Client: The target is a bacterial CopC domain-containing protein: MKRVILSLLLIVAASSATLEGHAFLERAEPAVGSAVQQSPRQVGIWFSEEIEPALSTIQIFDASGKEVDKHDVHLDRSNHALLRISLQPLQVGTYKVVWRVGSIDTHVTKGSFTFRVVR

The starting antibody Fv, with residues prefixed H: or L: and numbered sequentially along each chain, is: VH: QVQLVQSGAEVKKPGSSVKVSCKASGYTFTNYAISWVRQAPGQGLEYLGIIDILKDNKNYNEKFKGRVTITADKSTSTAYMELSSLRSEDTAVYYCARERDDFGSDGDEFDVWGQGTMVTVSS VL: DVVMTQSPLSLPVTLGQPASISCRSSQSVVNSYGYNFLYWFQQRPGQSPRRLIYEASNRASGVPDRFSGSGSGTDFTLKISRVEAEDVGVYYCMQWYHTPATFGQGTKLEIK

The predicted pose of the binder on its target:
Amino acid sequence: MKRVILSLLLIVAASSATLEGHAFLERAEPAVGSAVQQSPRQVGIWFSEEIEPALSTIQIFDASGKEVDKHDVHLDRSNHALLRISLQPLQVGTYKVVWRVGSIDTHVTKGSFTFRVVR
Amino acid sequence: QVQLVQSGAEVKKPGSSVKVSCKASGYTFTNYAISWVRQAPGQGLEYLGIIDILKDNKNYNEKFKGRVTITADKSTSTAYMELSSLRSEDTAVYYCARERDDFGSDGDEFDVWGQGTMVTVSS
Amino acid sequence: DVVMTQSPLSLPVTLGQPASISCRSSQSVVNSYGYNFLYWFQQRPGQSPRRLIYEASNRASGVPDRFSGSGSGTDFTLKISRVEAEDVGVYYCMQWYHTPATFGQGTKLEIK
Repeated sequence: MKRVILSLLLIVAASSATLEGHAFLERAEPAVGSAVQQSPRQVGIWFSEEIEPALSTIQIFDASGKEVDKHDVHLDRSNHALLRISLQPLQVGTYKVVWRVGSIDTHVTKGSFTFRVVR
Repeated sequence: QVQLVQSGAEVKKPGSSVKVSCKASGYTFTNYAISWVRQAPGQGLEYLGIIDILKDNKNYNEKFKGRVTITADKSTSTAYMELSSLRSEDTAVYYCARERDDFGSDGDEFDVWGQGTMVTVSS
Repeated sequence: DVVMTQSPLSLPVTLGQPASISCRSSQSVVNSYGYNFLYWFQQRPGQSPRRLIYEASNRASGVPDRFSGSGSGTDFTLKISRVEAEDVGVYYCMQWYHTPATFGQGTKLEIK
């Protein structure tokens, strides 16, 4: 049976095609689409279930397409549904986060979002 | 200066519990995690678990599951480790160590250690 | 749990000579970008452990440049180019790509 949908609109049977065991993005820090006034030192993404770090990546790009993360993607040491990566100091601008995660049972989910650094 | 200062040595009987404190100073306590590691006499290091201070998230080494409890008191900047149902093989020096968490890290795990607390379990 | 195996466990060295310590992990400790979550610690007699190396090859702040780390994936090495009297102690490798963090058995370095 579908294990998630309550958090997402109580929507219709459209979810009947959903594969079980997929990790969904529940929230991020910086938040999806947000503007922040200080350069964040990392990106954290909380998923709906525990994830396999060996199947998982996060990349952050500035507006010119330059990767600005430190490549140290790993699970949070206290929460295995939280994936983290450190950032270089960021300038004012728009940043794209591209993520890919594998669940413990090896299903892969991917997505992207943006955030902005403002004055 | 960043410091972790632990409570003093303890002598305990088998079957009892011990609670070791780790008081932090010189940094913002909620910006870091605290881990606990022990070292039996003449032996190597063994990880016990971690607490994320800000979010109160905890993860324990499964080897100690059900016997170890890690807590923190933000108002006193103090972390605690409690080990229950003590056995003679729990005789060790217990260390707290600071973990770089989400902010400003260079990937530096265990960057600052407490001085250690000797716990002796004997009948 | 990931098993970390150090060799040798006892390492007598003449002052001024090089020393080399091997560490092998039972599982890969490298992430998808090639970063190794492998650390080296030094514990001098009667002291708490001190971090020497992070990410397999990066020296921690204040660590002399005679210490160097190398390796990737499952096989790692700590080298001391010229052993000094203050280097006496036990050296541990540790991984924390996989939970729980796990340490090697330790290598006791002594001056002959």

Consultant: Every structure and outcome here is a computed prediction, not a measurement.

Client: Is H:Asp106→Pro with L:Phe37→Tyr an improvement or a regression over the start, our first template?

Consultant: A large predicted regression. In the template, H:Asp106 forms a salt bridge with the target's Lys70, and L:Phe37 rests against Asp72 and His74 (unprefixed residues are always the target's). The design has no reliable placement on the target, so its contacts cannot apportion the blame.

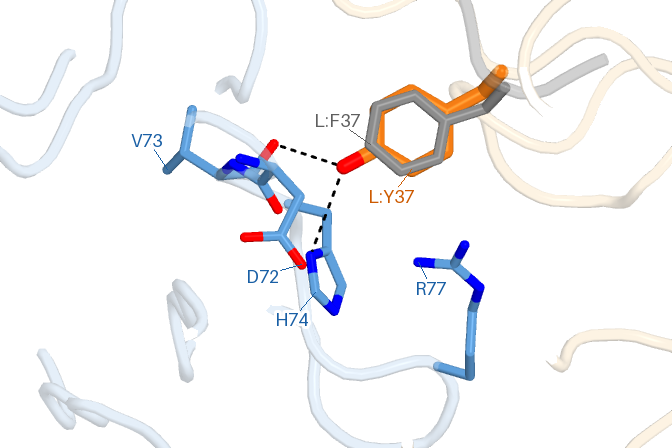
L:Phe37→Tyr near Asp72, Val73 and His74, with the old side chain gray, the new one orange and target residues blue. In every panel, a dashed line is a polar contact in that particular model; some don't hold up in repeat predictions, and the text doesn't count them.

Client: In what direction, if any, would L:Tyr33→Phe with L:Tyr97→Ala move binding?

Consultant: Downward, in the model. L:Tyr33 hydrogen-bonds to the Ile58 backbone and L:Tyr97 to that of Pro53. Losing both hydroxyls may be the cost, but the new binding position is uncertain and neither substitution is isolated.

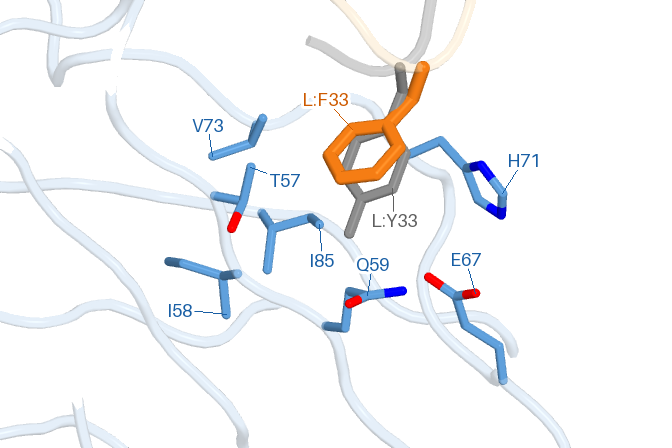
L:Tyr33→Phe near Ile58, Gln59, His71 and Val73.

Client: Would H:Lys55→Asn be worth keeping?

Consultant: Not especially; predicted binding barely changes. The lysine pairs with Glu29 but also sits near the positive Arg27 and Arg84. Asparagine makes no consistent contact, so the lost attraction and relieved repulsion may cancel.

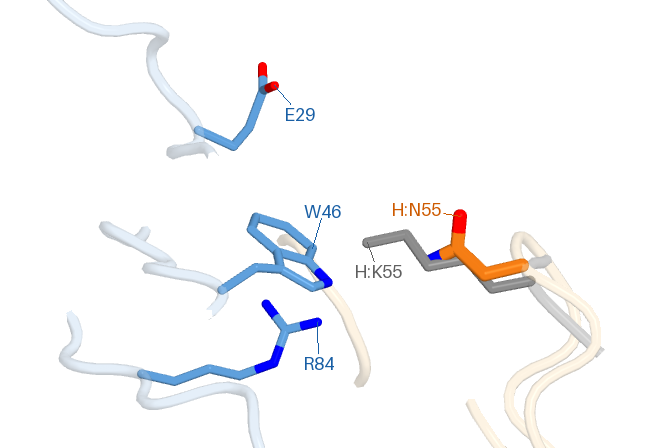
H:Lys55→Asn near Glu29, Trp46 and Arg84.

Client: Could H:Asn57→Thr with L:Tyr35→Ile cost the binder some grip?

Consultant: No, the modelled grip tightens, and this design becomes the template. H:Asn57 only grazes Ser78 and Asn79, whereas threonine hydrogen-bonds to Ser78. L:Ile35 covers His71 and Asp72 as the tyrosine does, and H:Lys55 now leans on Trp46, clear of Arg27. The new bond plausibly helps, but neither substitution can take the credit alone.

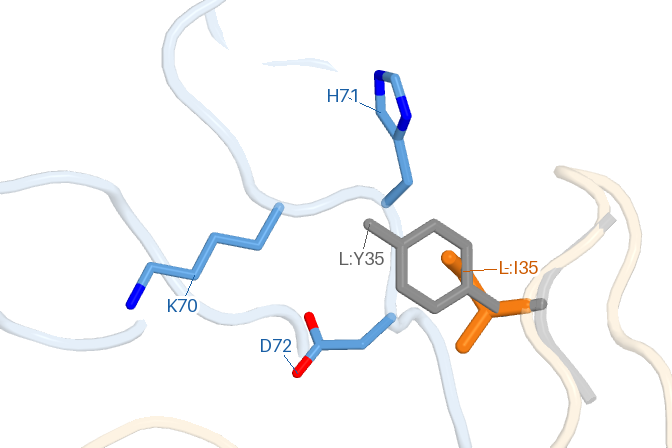
L:Tyr35→Ile near Lys70, His71 and Asp72.

Client: Is H:Asp101→Tyr with H:Asp106→Ser likely to strengthen binding?

Consultant: No, it is predicted to be neutral, so the template stays. Like the aspartate, H:Tyr101 only skims Gln42 and Arg84, adding a light touch on Arg77. H:Ser106 trades contact with Lys70 for Asp72. Neither seems to add an anchor, though opposing effects could be hidden.

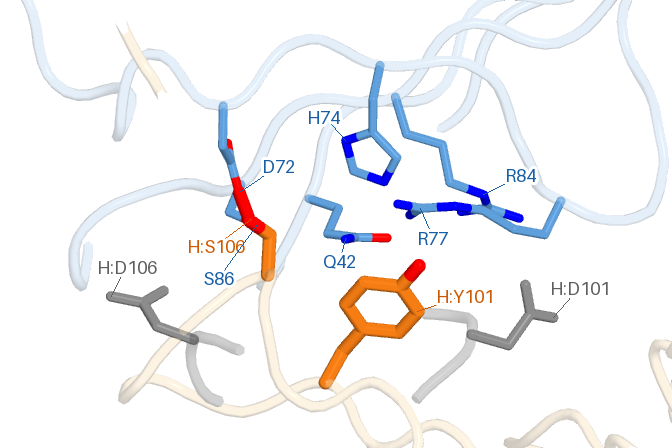
H:Asp101→Tyr and H:Asp106→Ser near Gln42, Asp72 and Arg84, with the old binder overlaid on the new pose.

Client: Is H:Glu99→Asp a step forward or back?

Consultant: A step back, by prediction. The glutamate lies against Arg77 and forms a salt bridge with it. Aspartate keeps the charge but loses the contact, probably because it is one methylene shorter. H:Ile50 also comes away from Arg77 and Ser78.

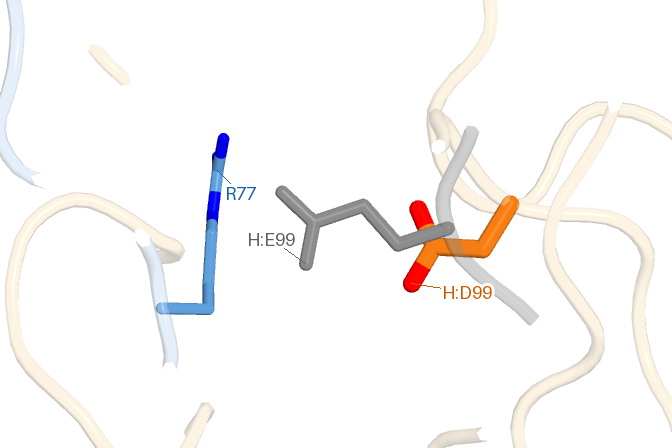
H:Glu99→Asp near Arg77.

Client: Which way would H:Gly107→Pro move binding?

Consultant: Upward, in the prediction, making this the template. Glycine has no lasting contact, while proline sits against Gln42 and Ser86. In the same CDR-H3 loop, the H:Asp102 backbone bonds to Gln42, and H:Phe103 gains contact with Glu29 and a backbone-to-backbone bond with Arg41. Proline restricts the backbone, so it may hold the loop in a shape that fits.

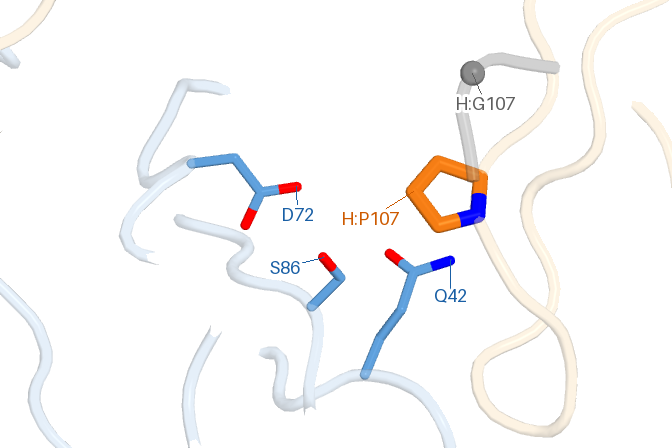
H:Gly107→Pro near Gln42, Asp72 and Ser86, with the old binder overlaid on the new pose.

Client: If L:Asn31→Phe were adopted, would it be worth keeping?

Consultant: No, computed binding declines sharply. The asparagine hydrogen-bonds to the backbone of His71 and Val73. Phenylalanine touches Ser56, Thr57 and Val73 but cannot make those bonds, and L:Tyr33 loses contact with Thr57 and Val73. This target loop apparently needs a compact polar partner.

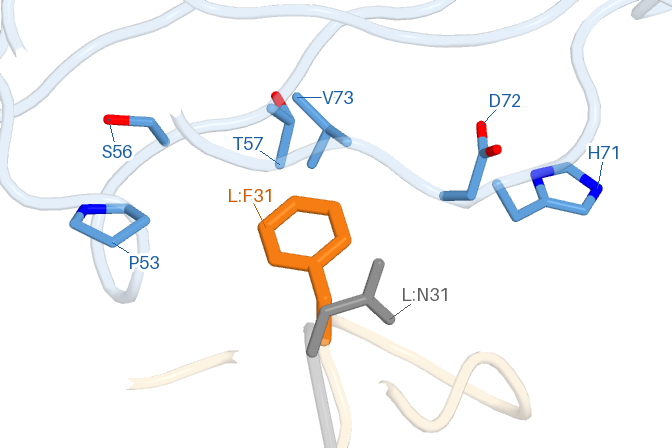
L:Asn31→Phe near Ser56, Thr57, His71 and Val73.

Client: Could H:Ile50→Trp cost some grip?

Consultant: Yes, the predicted grip loosens greatly. Isoleucine fits against Arg77 and Ser78, whereas tryptophan merely brushes Ser78. The binder shifts, and H:Thr57 loses its bond to Ser78. The double ring is probably too bulky here.

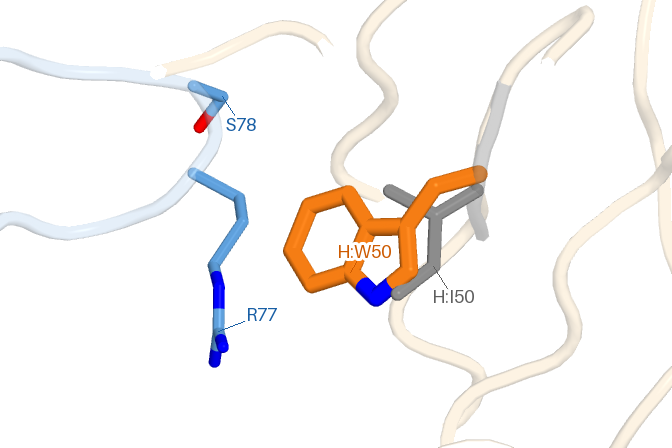
H:Ile50→Trp near Arg77 and Ser78, with the old binder overlaid on the new pose.

Client: Is L:Trp96→Asp likely to strengthen binding?

Consultant: No, it is expected to weaken it severely. Tryptophan lies against Arg77 and bonds to it through the backbone. Aspartate still touches Arg77 and gains a salt bridge, but that backbone bond goes, as do several from CDR-H3. Charge seems a poor replacement for a broad aromatic face beside this arginine.

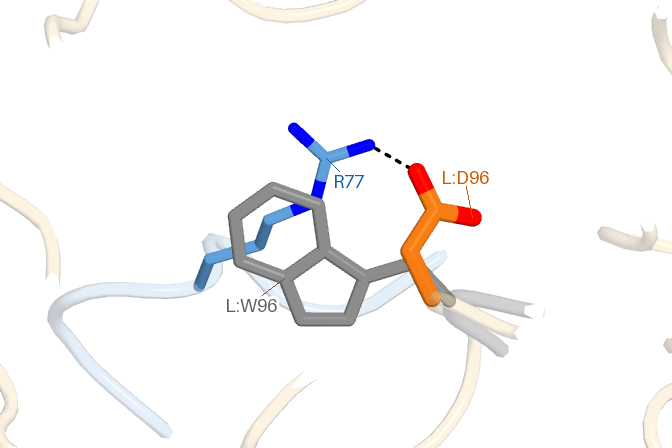
L:Trp96→Asp near Arg77.

Client: Is L:Phe37→Tyr alone an improvement or a regression?

Consultant: A large regression in the model. Tyrosine stays against His74 and swaps packing with Asp72 for hydrogen bonds to the Asp72 and Val73 backbone. However, H:Glu99 loses its Arg77 salt bridge and H:Phe103 its backbone bond to Gln42. Accommodating the hydroxyl may disturb the wider fit, which could also contribute to the first design's result.

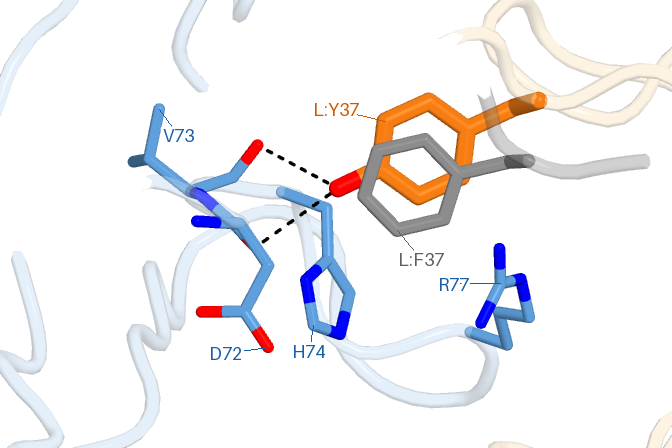
L:Phe37→Tyr near Asp72, Val73, His74 and Arg77.

Client: In what direction would L:Thr99→Tyr take binding?

Consultant: Downward, as computed. Threonine both touches His80 and hydrogen-bonds to it; tyrosine keeps only the touch, its hydroxyl presumably too far out. New heavy-chain contacts appear, but the salt bridge from H:Glu99 to Arg77 is lost.

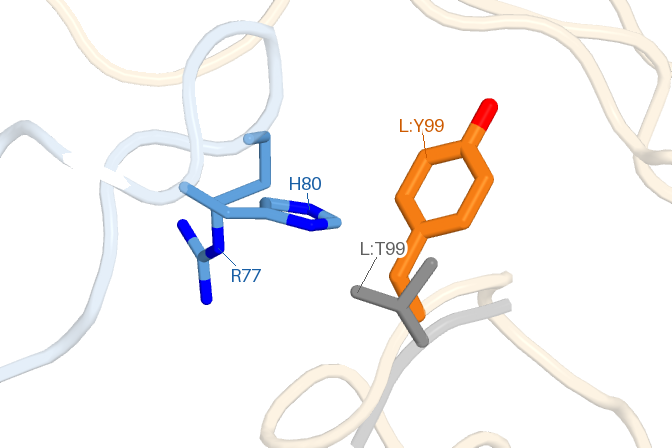
L:Thr99→Tyr near Arg77 and His80.

Client: Would L:Trp96→Tyr be worth adopting?

Consultant: No, predicted binding falls steeply. Tyrosine retains both the packing and the backbone bond with Arg77, so local contacts do not explain it. Elsewhere, H:Glu99 loses its salt bridge and CDR-H3 its backbone bonds to Arg41 and Gln42. Together with the aspartate result, this suggests that tryptophan's particular size and shape matter.

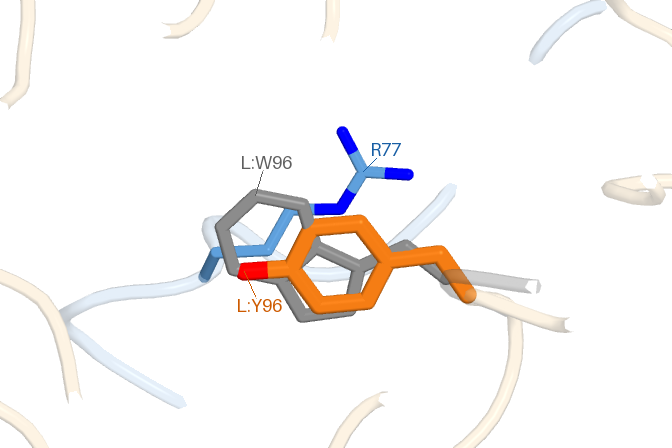
L:Trp96→Tyr near Arg77.

Client: Could H:Asp106→Arg loosen the binder's hold?

Consultant: Yes, the modelled hold loosens. In this template the aspartate pairs with Arg41. Arginine gives up that salt bridge and only grazes Gln42 and Ser86, while H:Pro107 leaves Ser86. A positive charge probably suits the neighbourhood of Arg41 poorly.

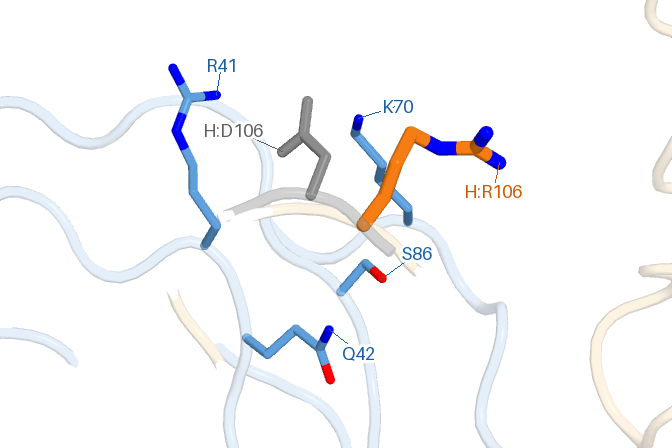
H:Asp106→Arg near Arg41, Gln42, Lys70 and Ser86.

Client: Is H:Asp102→Glu likely to strengthen binding?

Consultant: No, the prediction is weaker binding. The aspartate's backbone bonds to Gln42, while glutamate holds no stable contact. Its neighbours also lose backbone bonds to Arg84 and Arg41, so the longer side chain may alter the loop's shape.

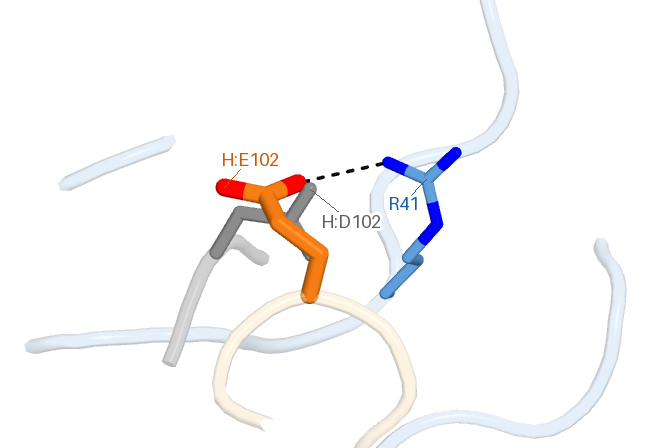
H:Asp102→Glu near Arg41, with the old binder overlaid on the new pose.

Client: Is H:Phe103→Tyr a gain or a loss over the template?

Consultant: A predicted loss. Phenylalanine nestles among the strand residues Glu29, Gln42, Val43, Gly44, Trp46 and Arg84, and pairs its backbone with those of Arg41 and Gln42. Tyrosine keeps only a glancing contact with Arg41. The site may lack room or a bonding partner for the hydroxyl.

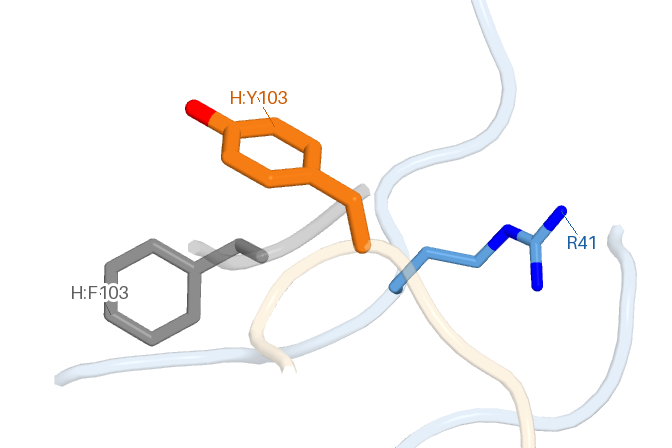
H:Phe103→Tyr near Arg41, with the old binder overlaid on the new pose.

Client: Which way, if any, would H:Asp101→Arg move binding?

Consultant: Strongly upward, in the model, and it becomes the template. The aspartate offers just a backbone bond to Arg84. Arginine keeps that, lies along Arg84 and forms a salt bridge with Asp76. These gains apparently outweigh the nearby positive charges of Arg77 and Arg84.

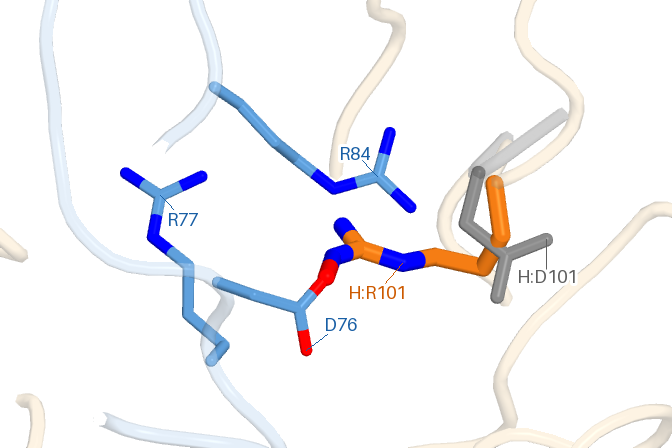
H:Asp101→Arg near Asp76, Arg77 and Arg84.

Client: Which design is best overall?

Consultant: The one carrying H:Asn57→Thr, H:Asp101→Arg, H:Gly107→Pro and L:Tyr35→Ile. Its interface is confidently modelled, and it is predicted to bind far better than the start: VH: QVQLVQSGAEVKKPGSSVKVSCKASGYTFTNYAISWVRQAPGQGLEYLGIIDILKDTKNYNEKFKGRVTITADKSTSTAYMELSSLRSEDTAVYYCARERRDFGSDPDEFDVWGQGTMVTVSS VL: DVVMTQSPLSLPVTLGQPASISCRSSQSVVNSYGINFLYWFQQRPGQSPRRLIYEASNRASGVPDRFSGSGSGTDFTLKISRVEAEDVGVYYCMQWYHTPATFGQGTKLEIK

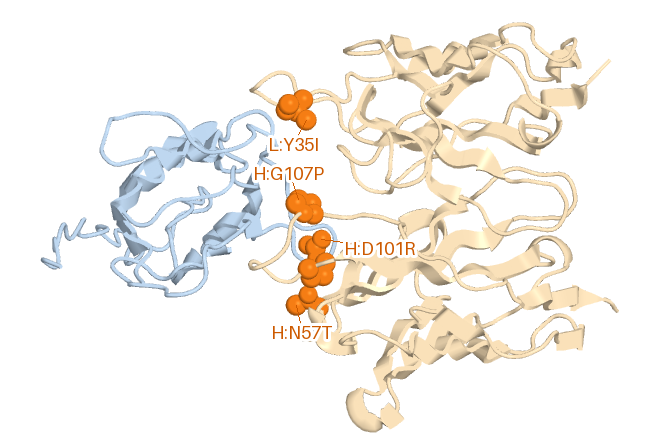
The whole final complex, with the target pale blue, the binder pale orange and side chains that differ from the start as orange spheres.

Client: What does this target want from a binder?

Consultant: The predictions favor surrounding Arg77 with the acids H:Glu99 and H:Glu109, the broad ring of L:Trp96 and a modest hydrophobic side chain, H:Ile50. Nearby, they favor the long, positive H:Arg101 reaching Asp76 and the short hydroxyl side chain of L:Thr99 at His80. H:Thr57, at Ser78, is supported only together with L:Ile35.

On the strands, they favor the plain ring of H:Phe103 in a loop bonded through its backbone, with a short H:Asp102, a rigid H:Pro107 and no arginine in place of H:Asp106. Along His71 to His74, they favor the small amide of L:Asn31 and the nonpolar ring of L:Phe37.

They argue against bulky rings in place of H:Ile50, L:Asn31 or L:Thr99, hydroxyls on either phenylalanine, and changing the length of H:Glu99 or H:Asp102. Even a new salt bridge or hydrogen bond can accompany weaker predicted binding when contacts elsewhere give way.